# Editing a minibinder against an Hsp90 ATPase activator homolog

The target is the Activator of Hsp90 ATPase homolog 1-like protein from Ohtaekwangia.

Target sequence: MPEIRHLLGIIDPSGQKVFEALTANQDLVAWLTPTVQGQPFLNQMFKLEFGQETVDLKVTKHDNSSWVQWSCTGGEFEWLNTKVNFILEVNPQVTIVEFIHSDWQDSSRKFSEWSFNWALYLRSLKKYCESGTGSAYPNQMT

Starting binder: DEDEDIALFLDLDNPEKALIVLTAFVLWRYRRANPGASPEEIAEMRRRAEAEARRRLERLLRRRRQ

Predicted complex (target, then binder):
């Protein structure tokens, strides 16, 4: 099964702030999409909308404030049963984020589109954590 | 491919910050390759990571100017 992978470093603030940015809908609206329904808490379901694209997710890992996993349970059919992972390694000046969107059925057009989309949204996450201002949908290209 | 991905997230207009991030990436790779490293080995990895990150940053900055 193919997977989308990105690796980035976020300089100050702390790894706790990066973790909080992944685990609260108030933060998700700032860097990912303004349309978030529900709360991204462990074992809770939430929905993301990117224009007409929607995905239903369940938070299936929240471990040790260092691994956040969202499992797709509905919405866009190519996302179904895929898992979005943010794996954090906190260092004194940098949090390393290993991003993995796994369990895609194939390397389809949607897979390639989301590989690019995720790079833009992870850049947004970095900007949000470092400066307080992200570039959430539809401004991810800026 | 992985090197291009790292470059996408580096702020090359701020080389000091880019060096900090690159050093952390290189060290992260070393530590994953050597999970049983002693404290002394980790200290050596950190020195090597900083040196390697400086070389990589110099190459990235040269390409950007060309």
């Amino acid at each position: 099964m193919p997977e989308i992978r990105h690796l980035l470093g976020i300089i100050d603030p702390s790894g706790q702030k990066v973790f909080e940015a992944l685990t609260a809908n108030q933060d998700l609206v700032a860097w990912l999409t303004p349309t978030v329904q529900g709360q991204p808490f462990l074992n809770q379901m939430f929905k993301l909308e990117f224009g007409q694209e929607t995905v239903d997710l369940k938070v299936t890992k929240h471990d040790n404030s260092s691994w956040v996993q969202w499992s797709c349970t509905g919405g866009e059919f190519e996302w179904l049963n895929t898992k979005v992972n943010f794996i954090l390694e906190v260092n004194p000046q940098v949090t390393i984020v290993e991003f993995i969107h796994s369990d895609w059925q194939d390397s389809s057009r949607k897979f390639s589109e989301w590989s690019f989309n995720w790079a833009l949204y992870l850049r947004s996450l970095k900007k949000y954590c470092e400066s307080g201002t992200g570039s959430a949908y539809p401004n991810q290209m800026t | 491919d992985e090197d291009e991905d790292i470059a996408l997230f580096l702020d090359l207009d701020n080389p000091e910050k880019a060096l900090i991030v690159l050093t952390a990436f290189v060290l992260w790779r070393y530590r994953r390759a050597n999970p049983g490293a002693s404290p002394e080995e980790i200290a050596e990895m950190r020195r090597r990571a900083e040196a390697e990150a400086r070389r990589r940053l110099e190459r990235l900055l040269r390409r950007r100017r060309q």

All structures and binding changes here come from a computational model that assesses predicted interfaces, and none is measured.

## Candidate 1

The starting binder, our first parent, receives valine in place of Ile20, isoleucine in place of Ala24 and alanine in place of Arg32. In its second helix, Ile20 rests against target Gln93, Ala24 meets target Val94 and Ile96, and Arg32 forms a salt bridge with target Glu98.

Once these edits are in the sequence, predicted affinity is far lower, and the model cannot place the binder reliably. Crowding at position 24 or the missing salt bridge could be responsible.

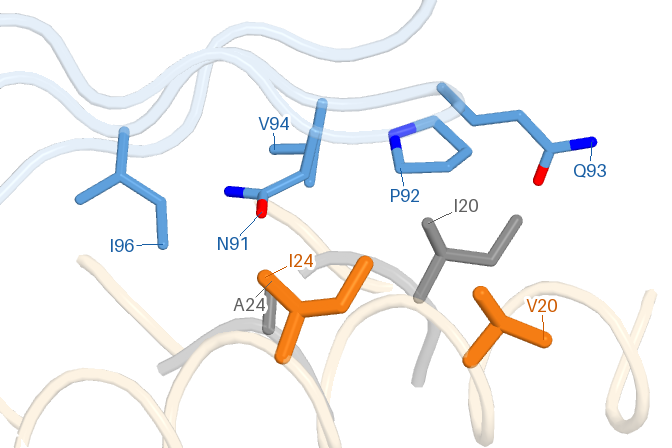
Binder positions 24 and 20 change to isoleucine and valine near target Gln93, Val94 and Ile96, with old side chains gray, new ones orange and target residues blue. Dashes in these pictures mark polar contacts in a single prediction; a bond that most other predictions lack is treated as absent in the text.

## Candidate 2

The edit is glutamine in place of binder Leu8, a first-helix residue with no lasting target contact.

The predicted annotation is affinity-reducing. Gln8 also stays clear of the target, while binder Asp5 loses its packing against target His6. The effect may be indirect, through the seating of the helix.

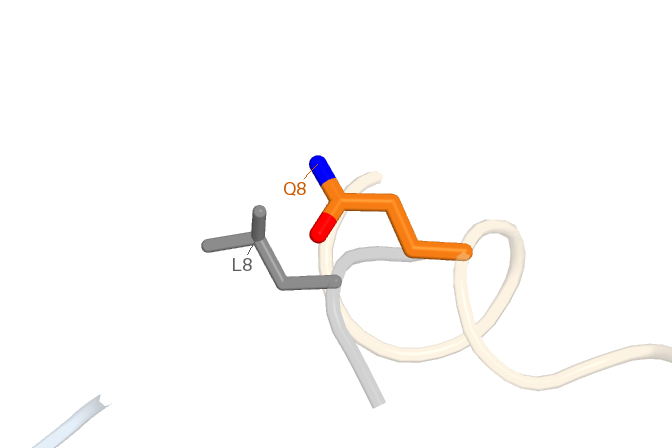
Glutamine replaces binder Leu8, with no target residue near enough to draw.

## Candidate 3

We try leucine in place of binder Ile20, which lies against target Gln93.

Binding rises, per the model, and this becomes the parent. Leu20 keeps the same partner, and binder Ile6 now reaches target Leu8. Leucine suits a helix better than β-branched isoleucine and may let the binder settle more comfortably.

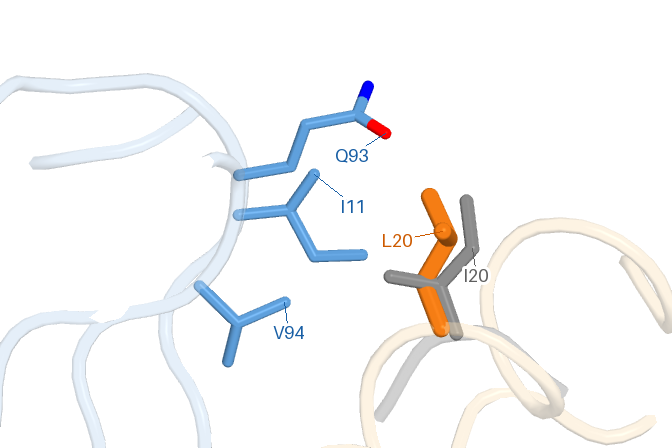
Leucine replaces binder Ile20 beside target Ile11, Gln93 and Val94.

## Candidate 4

Here we put glutamine in place of binder Phe9, whose ring extends from the first helix to target Leu8, Ala119, Leu122 and Arg123.

With this edit, affinity is expected to be about unchanged, so the parent stays. Gln9 leaves the target's helix, keeps touching target Leu8 and hydrogen-bonds to the backbone of target Leu7 and Gly9. Binder Glu2 and Arg31 gain packing, while binder Val21 loses target Gly9. The new hydrogen bonds plausibly offset the lost ring contacts.

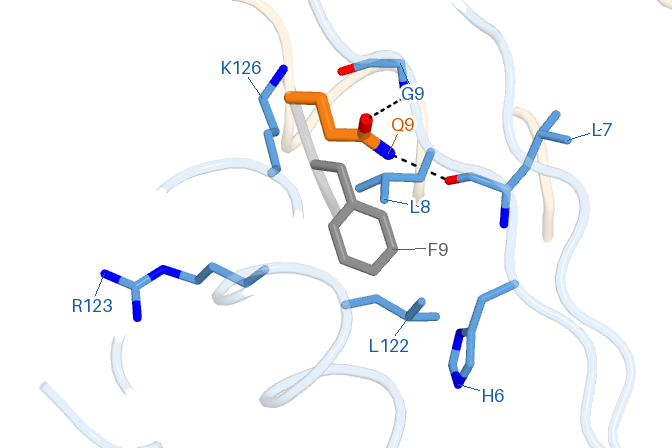
Glutamine replaces binder Phe9 near target Leu7, Leu8, Gly9, Leu122 and Arg123.

## Candidate 5

This candidate has phenylalanine in place of Leu20, phenylalanine in place of Leu27 and methionine in place of Arg32. In the parent, these respectively meet target Gln93, graze target Asn91 and pair with target Glu98.

The set is annotated as strongly affinity-reducing in the prediction, and no dependable complex emerges. Methionine cannot supply arginine's charge, a possible cause that cannot be separated from the added rings.

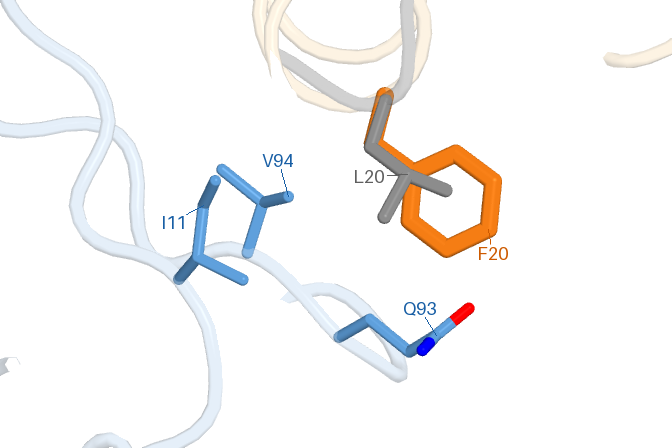
Phenylalanine replaces binder Leu20 near target Ile11, Gln93 and Val94, with the variant overlaid on the parent's pose.

## Candidate 6

We try leucine in place of Lys17, phenylalanine in place of Val21 and lysine in place of Trp28. Binder Lys17 touches target Ile11, Val21 touches target Gly9 and Ile11, and Trp28 covers target Leu7, Glu89, Ile96 and Glu98.

Modelled binding drops steeply, and the binder's position becomes uncertain. A slender lysine probably cannot cover the strand surface as tryptophan does, though the other edits may contribute.

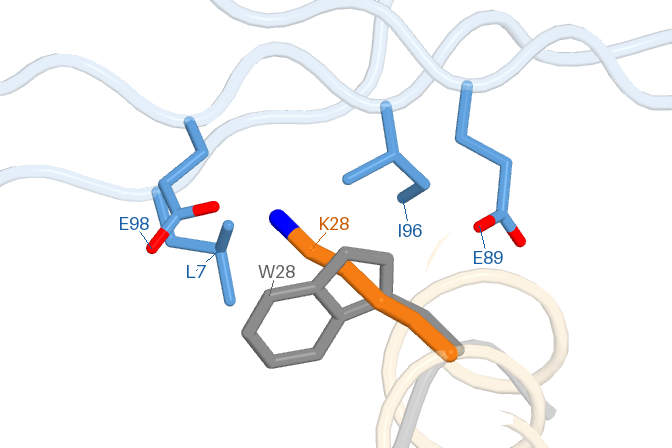
Lysine replaces binder Trp28 near target Leu7, Glu89, Ile96 and Glu98, with the variant overlaid on the parent's pose.

## Candidate 7

The edit is isoleucine in place of binder Phe25, a second-helix residue that touches target Leu7 in the parent.

Once it is in the sequence, predicted affinity is far higher, and this becomes the parent. Ile25 contacts both Leu7 and Leu8 of the target. Binder Leu20 gains target Val94, while binder Ile6 lets go of target Leu8. A compact hydrophobic side chain probably fits against this strand better than a broad ring.

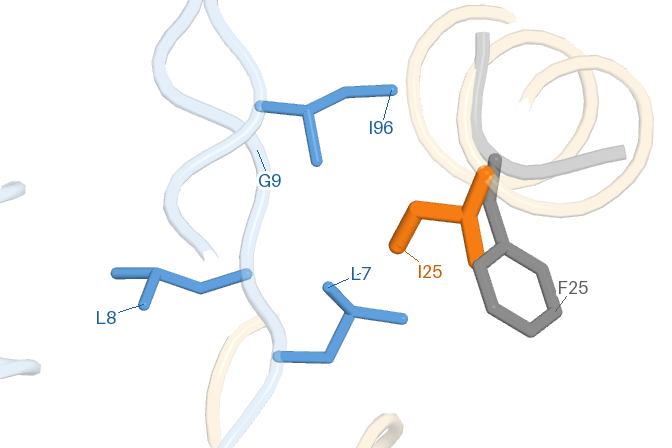
Isoleucine replaces binder Phe25 beside target Leu7, Leu8, Gly9 and Ile96.

## Candidate 8

Next comes glutamate in place of binder Pro39, which sits in the third helix with no regular target contact.

The computed annotation is roughly affinity-neutral, and the parent stays. Glu39 finds no partner either, which likely explains why so different a side chain matters so little.

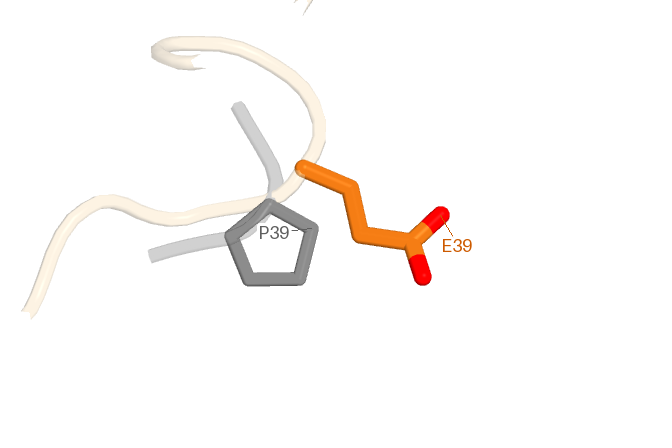
Glutamate replaces binder Pro39, with no target residue close enough to show.

## Candidate 9

We try glutamate in place of binder Asp5, which hydrogen-bonds to target His6.

Binding holds about steady, per the model, and the edit is not kept. Glu5 makes the same hydrogen bond, suggesting that a carboxylate at either reach serves.

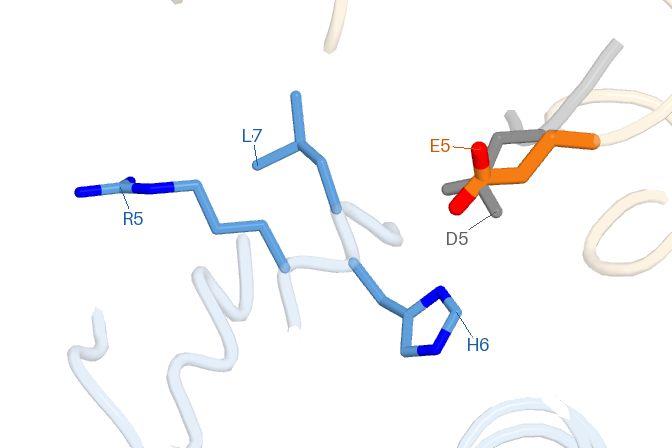
Glutamate replaces binder Asp5 beside target Arg5, His6 and Leu7.

## Candidate 10

The binder receives asparagine in place of Phe9, asparagine in place of Leu20 and leucine in place of Ala24. Phe9 lies among target His6, Leu8, Ala119, Leu122 and Arg123. Leu20 meets target Ile11, Gln93 and Val94, and Ala24 meets target Val94 and Ile96.

With these edits, affinity is expected to be far lower. The binder shifts: Asn9 only skims target Ile11 and Lys126, Asn20 hydrogen-bonds to target Gln93, and Leu24 touches target Asn91 and Val94. Binder Lys17 trades target Ile11 for a salt bridge with target Asp12, and binder Asp5 loses its hydrogen bond. The new polar contacts apparently fail to repay the lost hydrophobic packing.

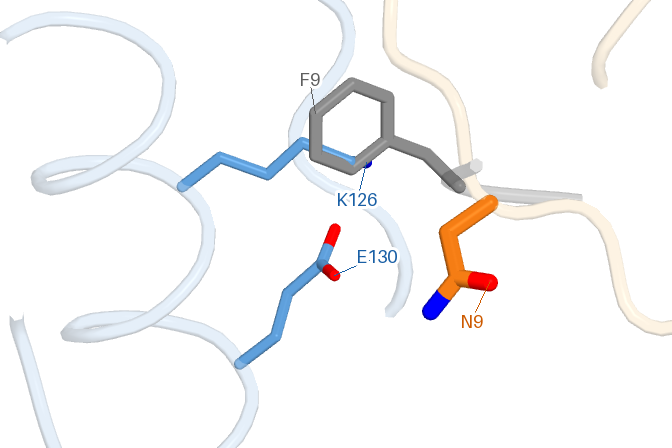
Asparagine replaces binder Phe9 near target Lys126 and Glu130, with the old binder overlaid on the new pose.

## Candidate 11

The edit is aspartate in place of binder Glu4, a first-helix residue without a persistent target partner.

Its predicted annotation is essentially affinity-neutral, so the parent stays. Asp4 keeps the charge and likewise makes no steady contact, so the interface probably sees little difference.

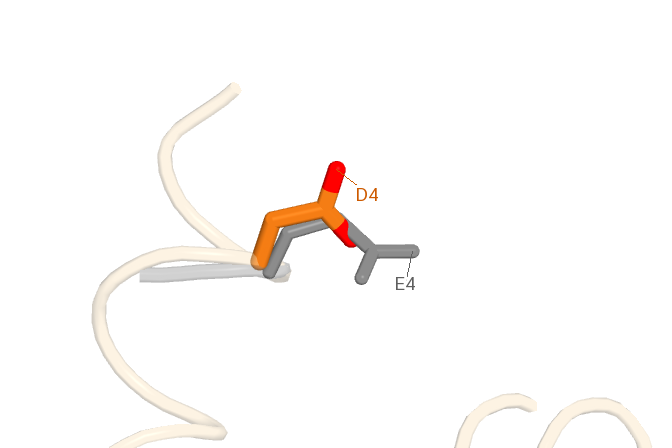
Aspartate replaces binder Glu4, with no target residue within drawing range.

## Candidate 12

We try phenylalanine in place of binder Val21, this time alone. The valine sits against target Gly9 and Ile11.

Binding drops, per the model. Phe21 touches target Leu8 and Gly9 but misses Ile11. Binder Leu8 gains target Ala119, while binder Leu20 loses target Val94. The ring may be too bulky for a spot so close to the target's backbone.

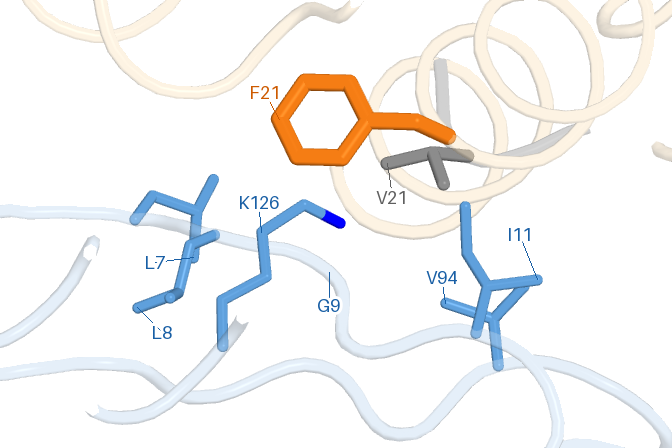
Phenylalanine replaces binder Val21 near target Leu8, Gly9, Ile11 and Val94.

## Candidate 13

This candidate has phenylalanine in place of Leu20, glutamine in place of Arg29 and isoleucine in place of Leu60. Binder Leu20 meets target Ile11, Gln93 and Val94, Arg29 grazes target Leu7, and Leu60, in the third helix, has no regular target contact.

Once these are in the sequence, predicted affinity is higher, and all three pass into the new parent. Phe20 lies against target Gln93 and Val94, Gln29 still grazes target Leu7, and Ile60 stays out of the interface. Binder Lys17 gains a salt bridge with target Glu130. The ring or that bridge may help, but no edit can take sole credit. Phe20 is evidently tolerated here, which shifts suspicion in candidate 5 toward its companions.

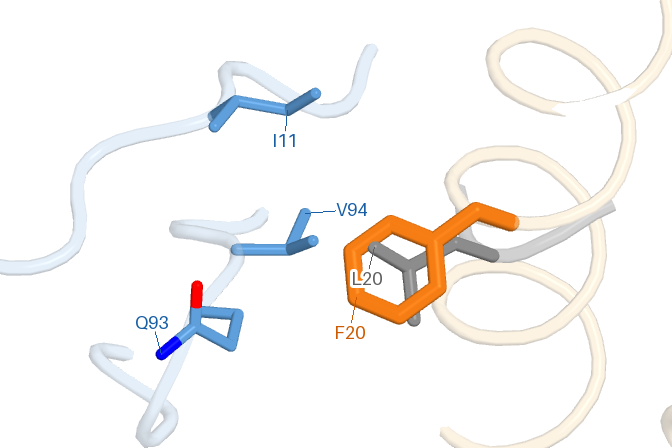
Phenylalanine replaces binder Leu20 beside target Ile11, Gln93 and Val94.

## Candidate 14

The binder receives glutamate in place of Leu8, lysine in place of Ala24 and tyrosine in place of Arg32. Its Leu8 brushes target Ala119 and Arg123, Ala24 meets target Val94, and Arg32 pairs with target Glu98.

The computed annotation is strongly affinity-reducing, with no trustworthy arrangement of the complex. A long, charged lysine may suit the hydrophobic Val94 site poorly. As in candidates 1 and 5, the binder also loses Arg32, though never in isolation.

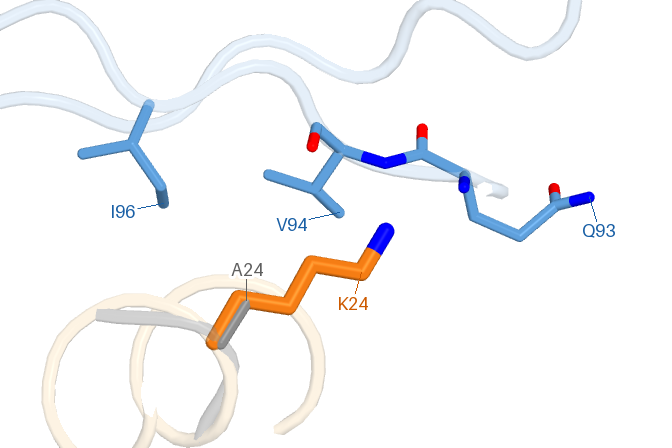
Lysine replaces binder Ala24 near target Gln93, Val94 and Ile96, with the variant overlaid on the parent's pose.

## Candidate 15

We try alanine in place of binder Phe9, which contacts target His6, Leu8, Ala119, Leu122 and Arg123.

Modelled binding drops sharply. Ala9 makes only glancing contact with target Leu8, Arg123 and Lys126, although binder Gln29 now leans on target Leu7. Alanine offers neither the ring's surface nor the side-chain hydrogen bonds of glutamine in candidate 4, so the lost packing probably goes uncompensated.

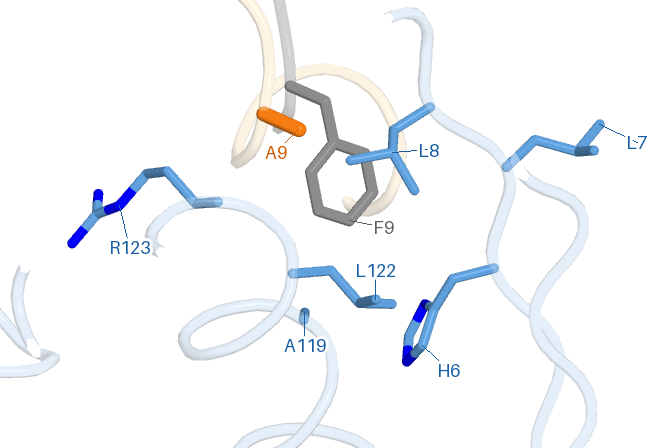
Alanine replaces binder Phe9 near target His6, Leu8, Ala119, Leu122 and Arg123.

## Candidate 16

The edits are glutamine in place of Leu8, leucine in place of Ile25 and arginine in place of Trp28. Binder Leu8 brushes target Ala119 and Arg123, Ile25 meets target Leu7 and Leu8, and Trp28 spans target Leu7, Glu89, Ile96 and Glu98.

With these in place, affinity is expected to be far lower, and the model finds no convincing placement. Gln8 is already unfavorable in candidate 2, and altering both neighbors of target Leu7 may compound the cost.

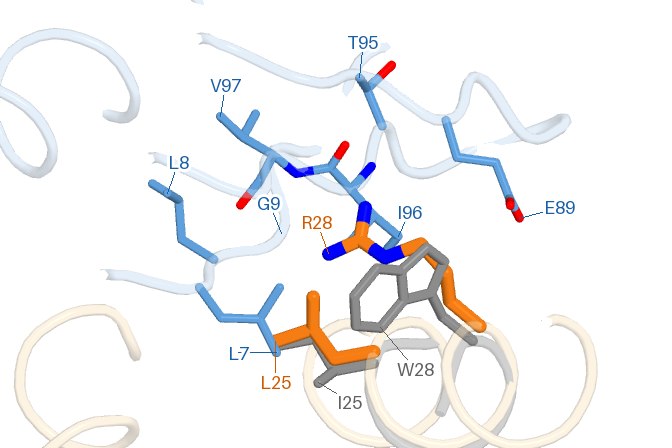
Arginine and leucine replace binder Trp28 and Ile25 near target Leu7, Leu8, Glu89 and Ile96, with the variant overlaid on the parent's pose.

## Candidate 17

Here we put glutamate in place of Lys17, leucine in place of Ala24 and arginine in place of Trp28. Binder Lys17 touches target Ile11 and pairs with target Glu130, Ala24 meets target Val94, and Trp28 covers target Leu7, Glu89, Ile96 and Glu98.

The predicted annotation is affinity-reducing. Glu17 keeps target Ile11 but loses the salt bridge, and Leu24 reaches target Asn91 and Val94. Arg28 retains target Ile96 and forms salt bridges with target Glu89 and Glu98, but leaves Leu7. Meanwhile binder Arg32 loses its bridge, and Val21 and Ile25 each lose packing. Arg28 seems partly to take over an existing interaction, adding too little to cover the losses.

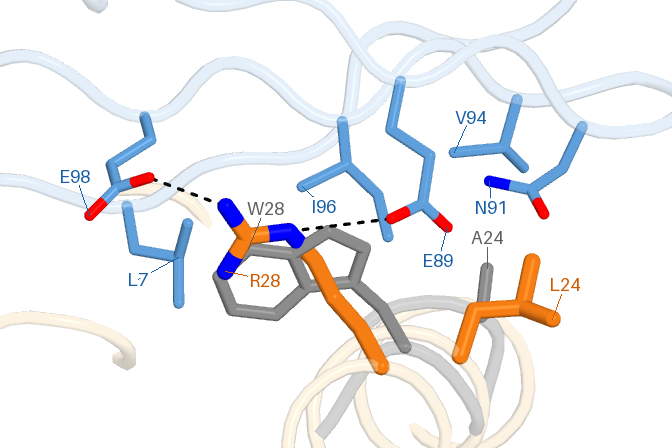
Arginine and leucine replace binder Trp28 and Ala24 near target Leu7, Glu89, Asn91, Val94, Ile96 and Glu98.

## Candidate 18

We try isoleucine in place of Phe9, tyrosine in place of Val21 and asparagine in place of Trp28. Binder Phe9 links target His6 and Leu8 with the target's helix, Val21 meets target Gly9 and Ile11, and Trp28 covers the patch around target Leu7 and Ile96.

Binding drops steeply, per the model, and no reliable pose remains. Removing two aromatic anchors while adding a ring at position 21 probably spoils the fit, though the share of each edit is unknown.

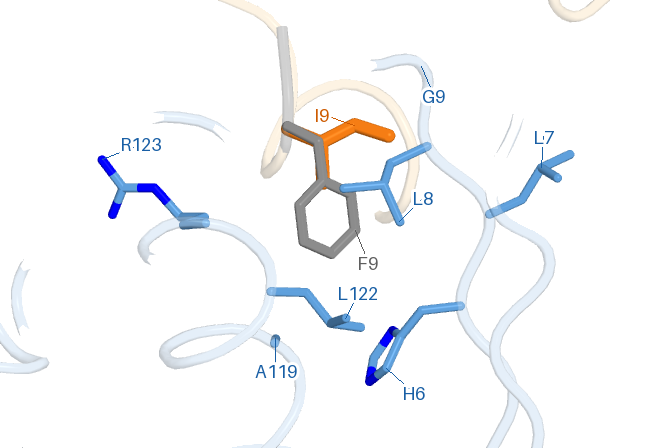
Isoleucine replaces binder Phe9 near target His6, Leu8, Ala119, Leu122 and Arg123, with the variant overlaid on the parent's pose.

## Candidate 19

The binder receives tryptophan in place of Phe9, glutamate in place of Lys17 and glutamine in place of Arg31. Phe9 contacts target His6, Leu8, Ala119, Leu122 and Arg123. Lys17 touches target Ile11 and pairs with target Glu130, while Arg31 pairs with target Glu89.

Once these are in the sequence, predicted affinity is far lower. Trp9 keeps most of the old contacts, exchanging target Leu122 for Leu7. Glu17 brings a like charge near target Glu130, and Gln31 merely grazes target Asn91. Binder Trp28 gains a hydrogen bond to target Glu89. Lost salt bridges and new repulsion are a plausible explanation, but the larger ring may contribute.

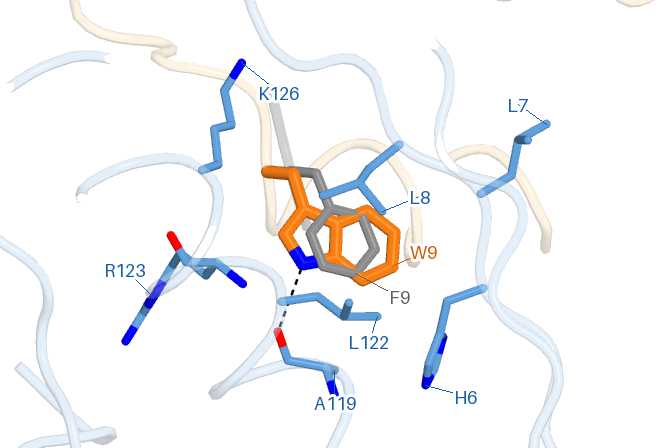
Tryptophan replaces binder Phe9 near target His6, Leu7, Leu8, Ala119, Leu122 and Arg123.

## The resulting design

The best design is candidate 13, which carries Phe20, Ile25, Gln29 and Ile60. It is predicted to bind far better than the start, with a confidently modelled interface.

Final binder: DEDEDIALFLDLDNPEKALFVLTAIVLWQYRRANPGASPEEIAEMRRRAEAEARRRLERILRRRRQ

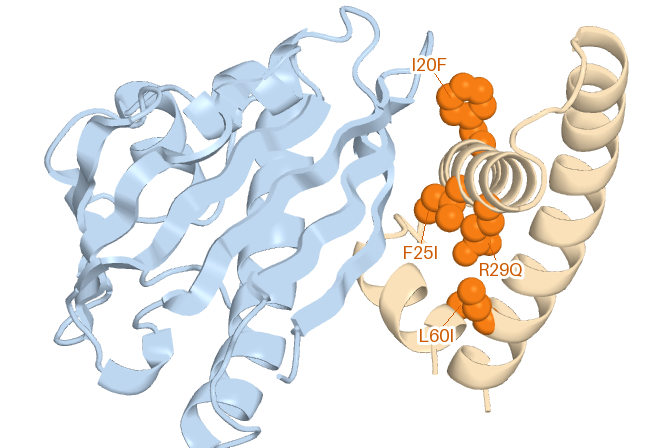
The whole final complex shows the target in pale blue, the binder in pale orange and side chains that differ from the start as orange spheres.

## What the target wants from a binder

The predictions favor a hydrophobic helix face fitted closely to the target's strands. Binder position 25 prefers isoleucine to phenylalanine beside target Leu7 and Leu8, the largest gain from a single edit. Position 21 prefers valine to a ring against target Gly9 and Ile11. Position 20 has room for leucine or phenylalanine by target Gln93 and Val94. Alanine at 24 and tryptophan at 28 appear worth keeping, although their replacements always come with other edits.

On the binder's first helix, the predictions favor a substantial interaction at position 9: phenylalanine reaching the target's helix, or glutamine bonding to the strand backbone. Position 5 can offer either aspartate or glutamate to target His6, and position 8 prefers leucine to glutamine.

Around this core, the favored design sets binder Lys17, Arg31 and Arg32 opposite target Glu130, Glu89 and Glu98, respectively, though no edit tests these pairs singly. The predictions argue against alanine at binder position 9 and a ring at 21. With less certainty, they also argue against enlarging 24, replacing the tryptophan at 28, or removing or reversing those positive charges.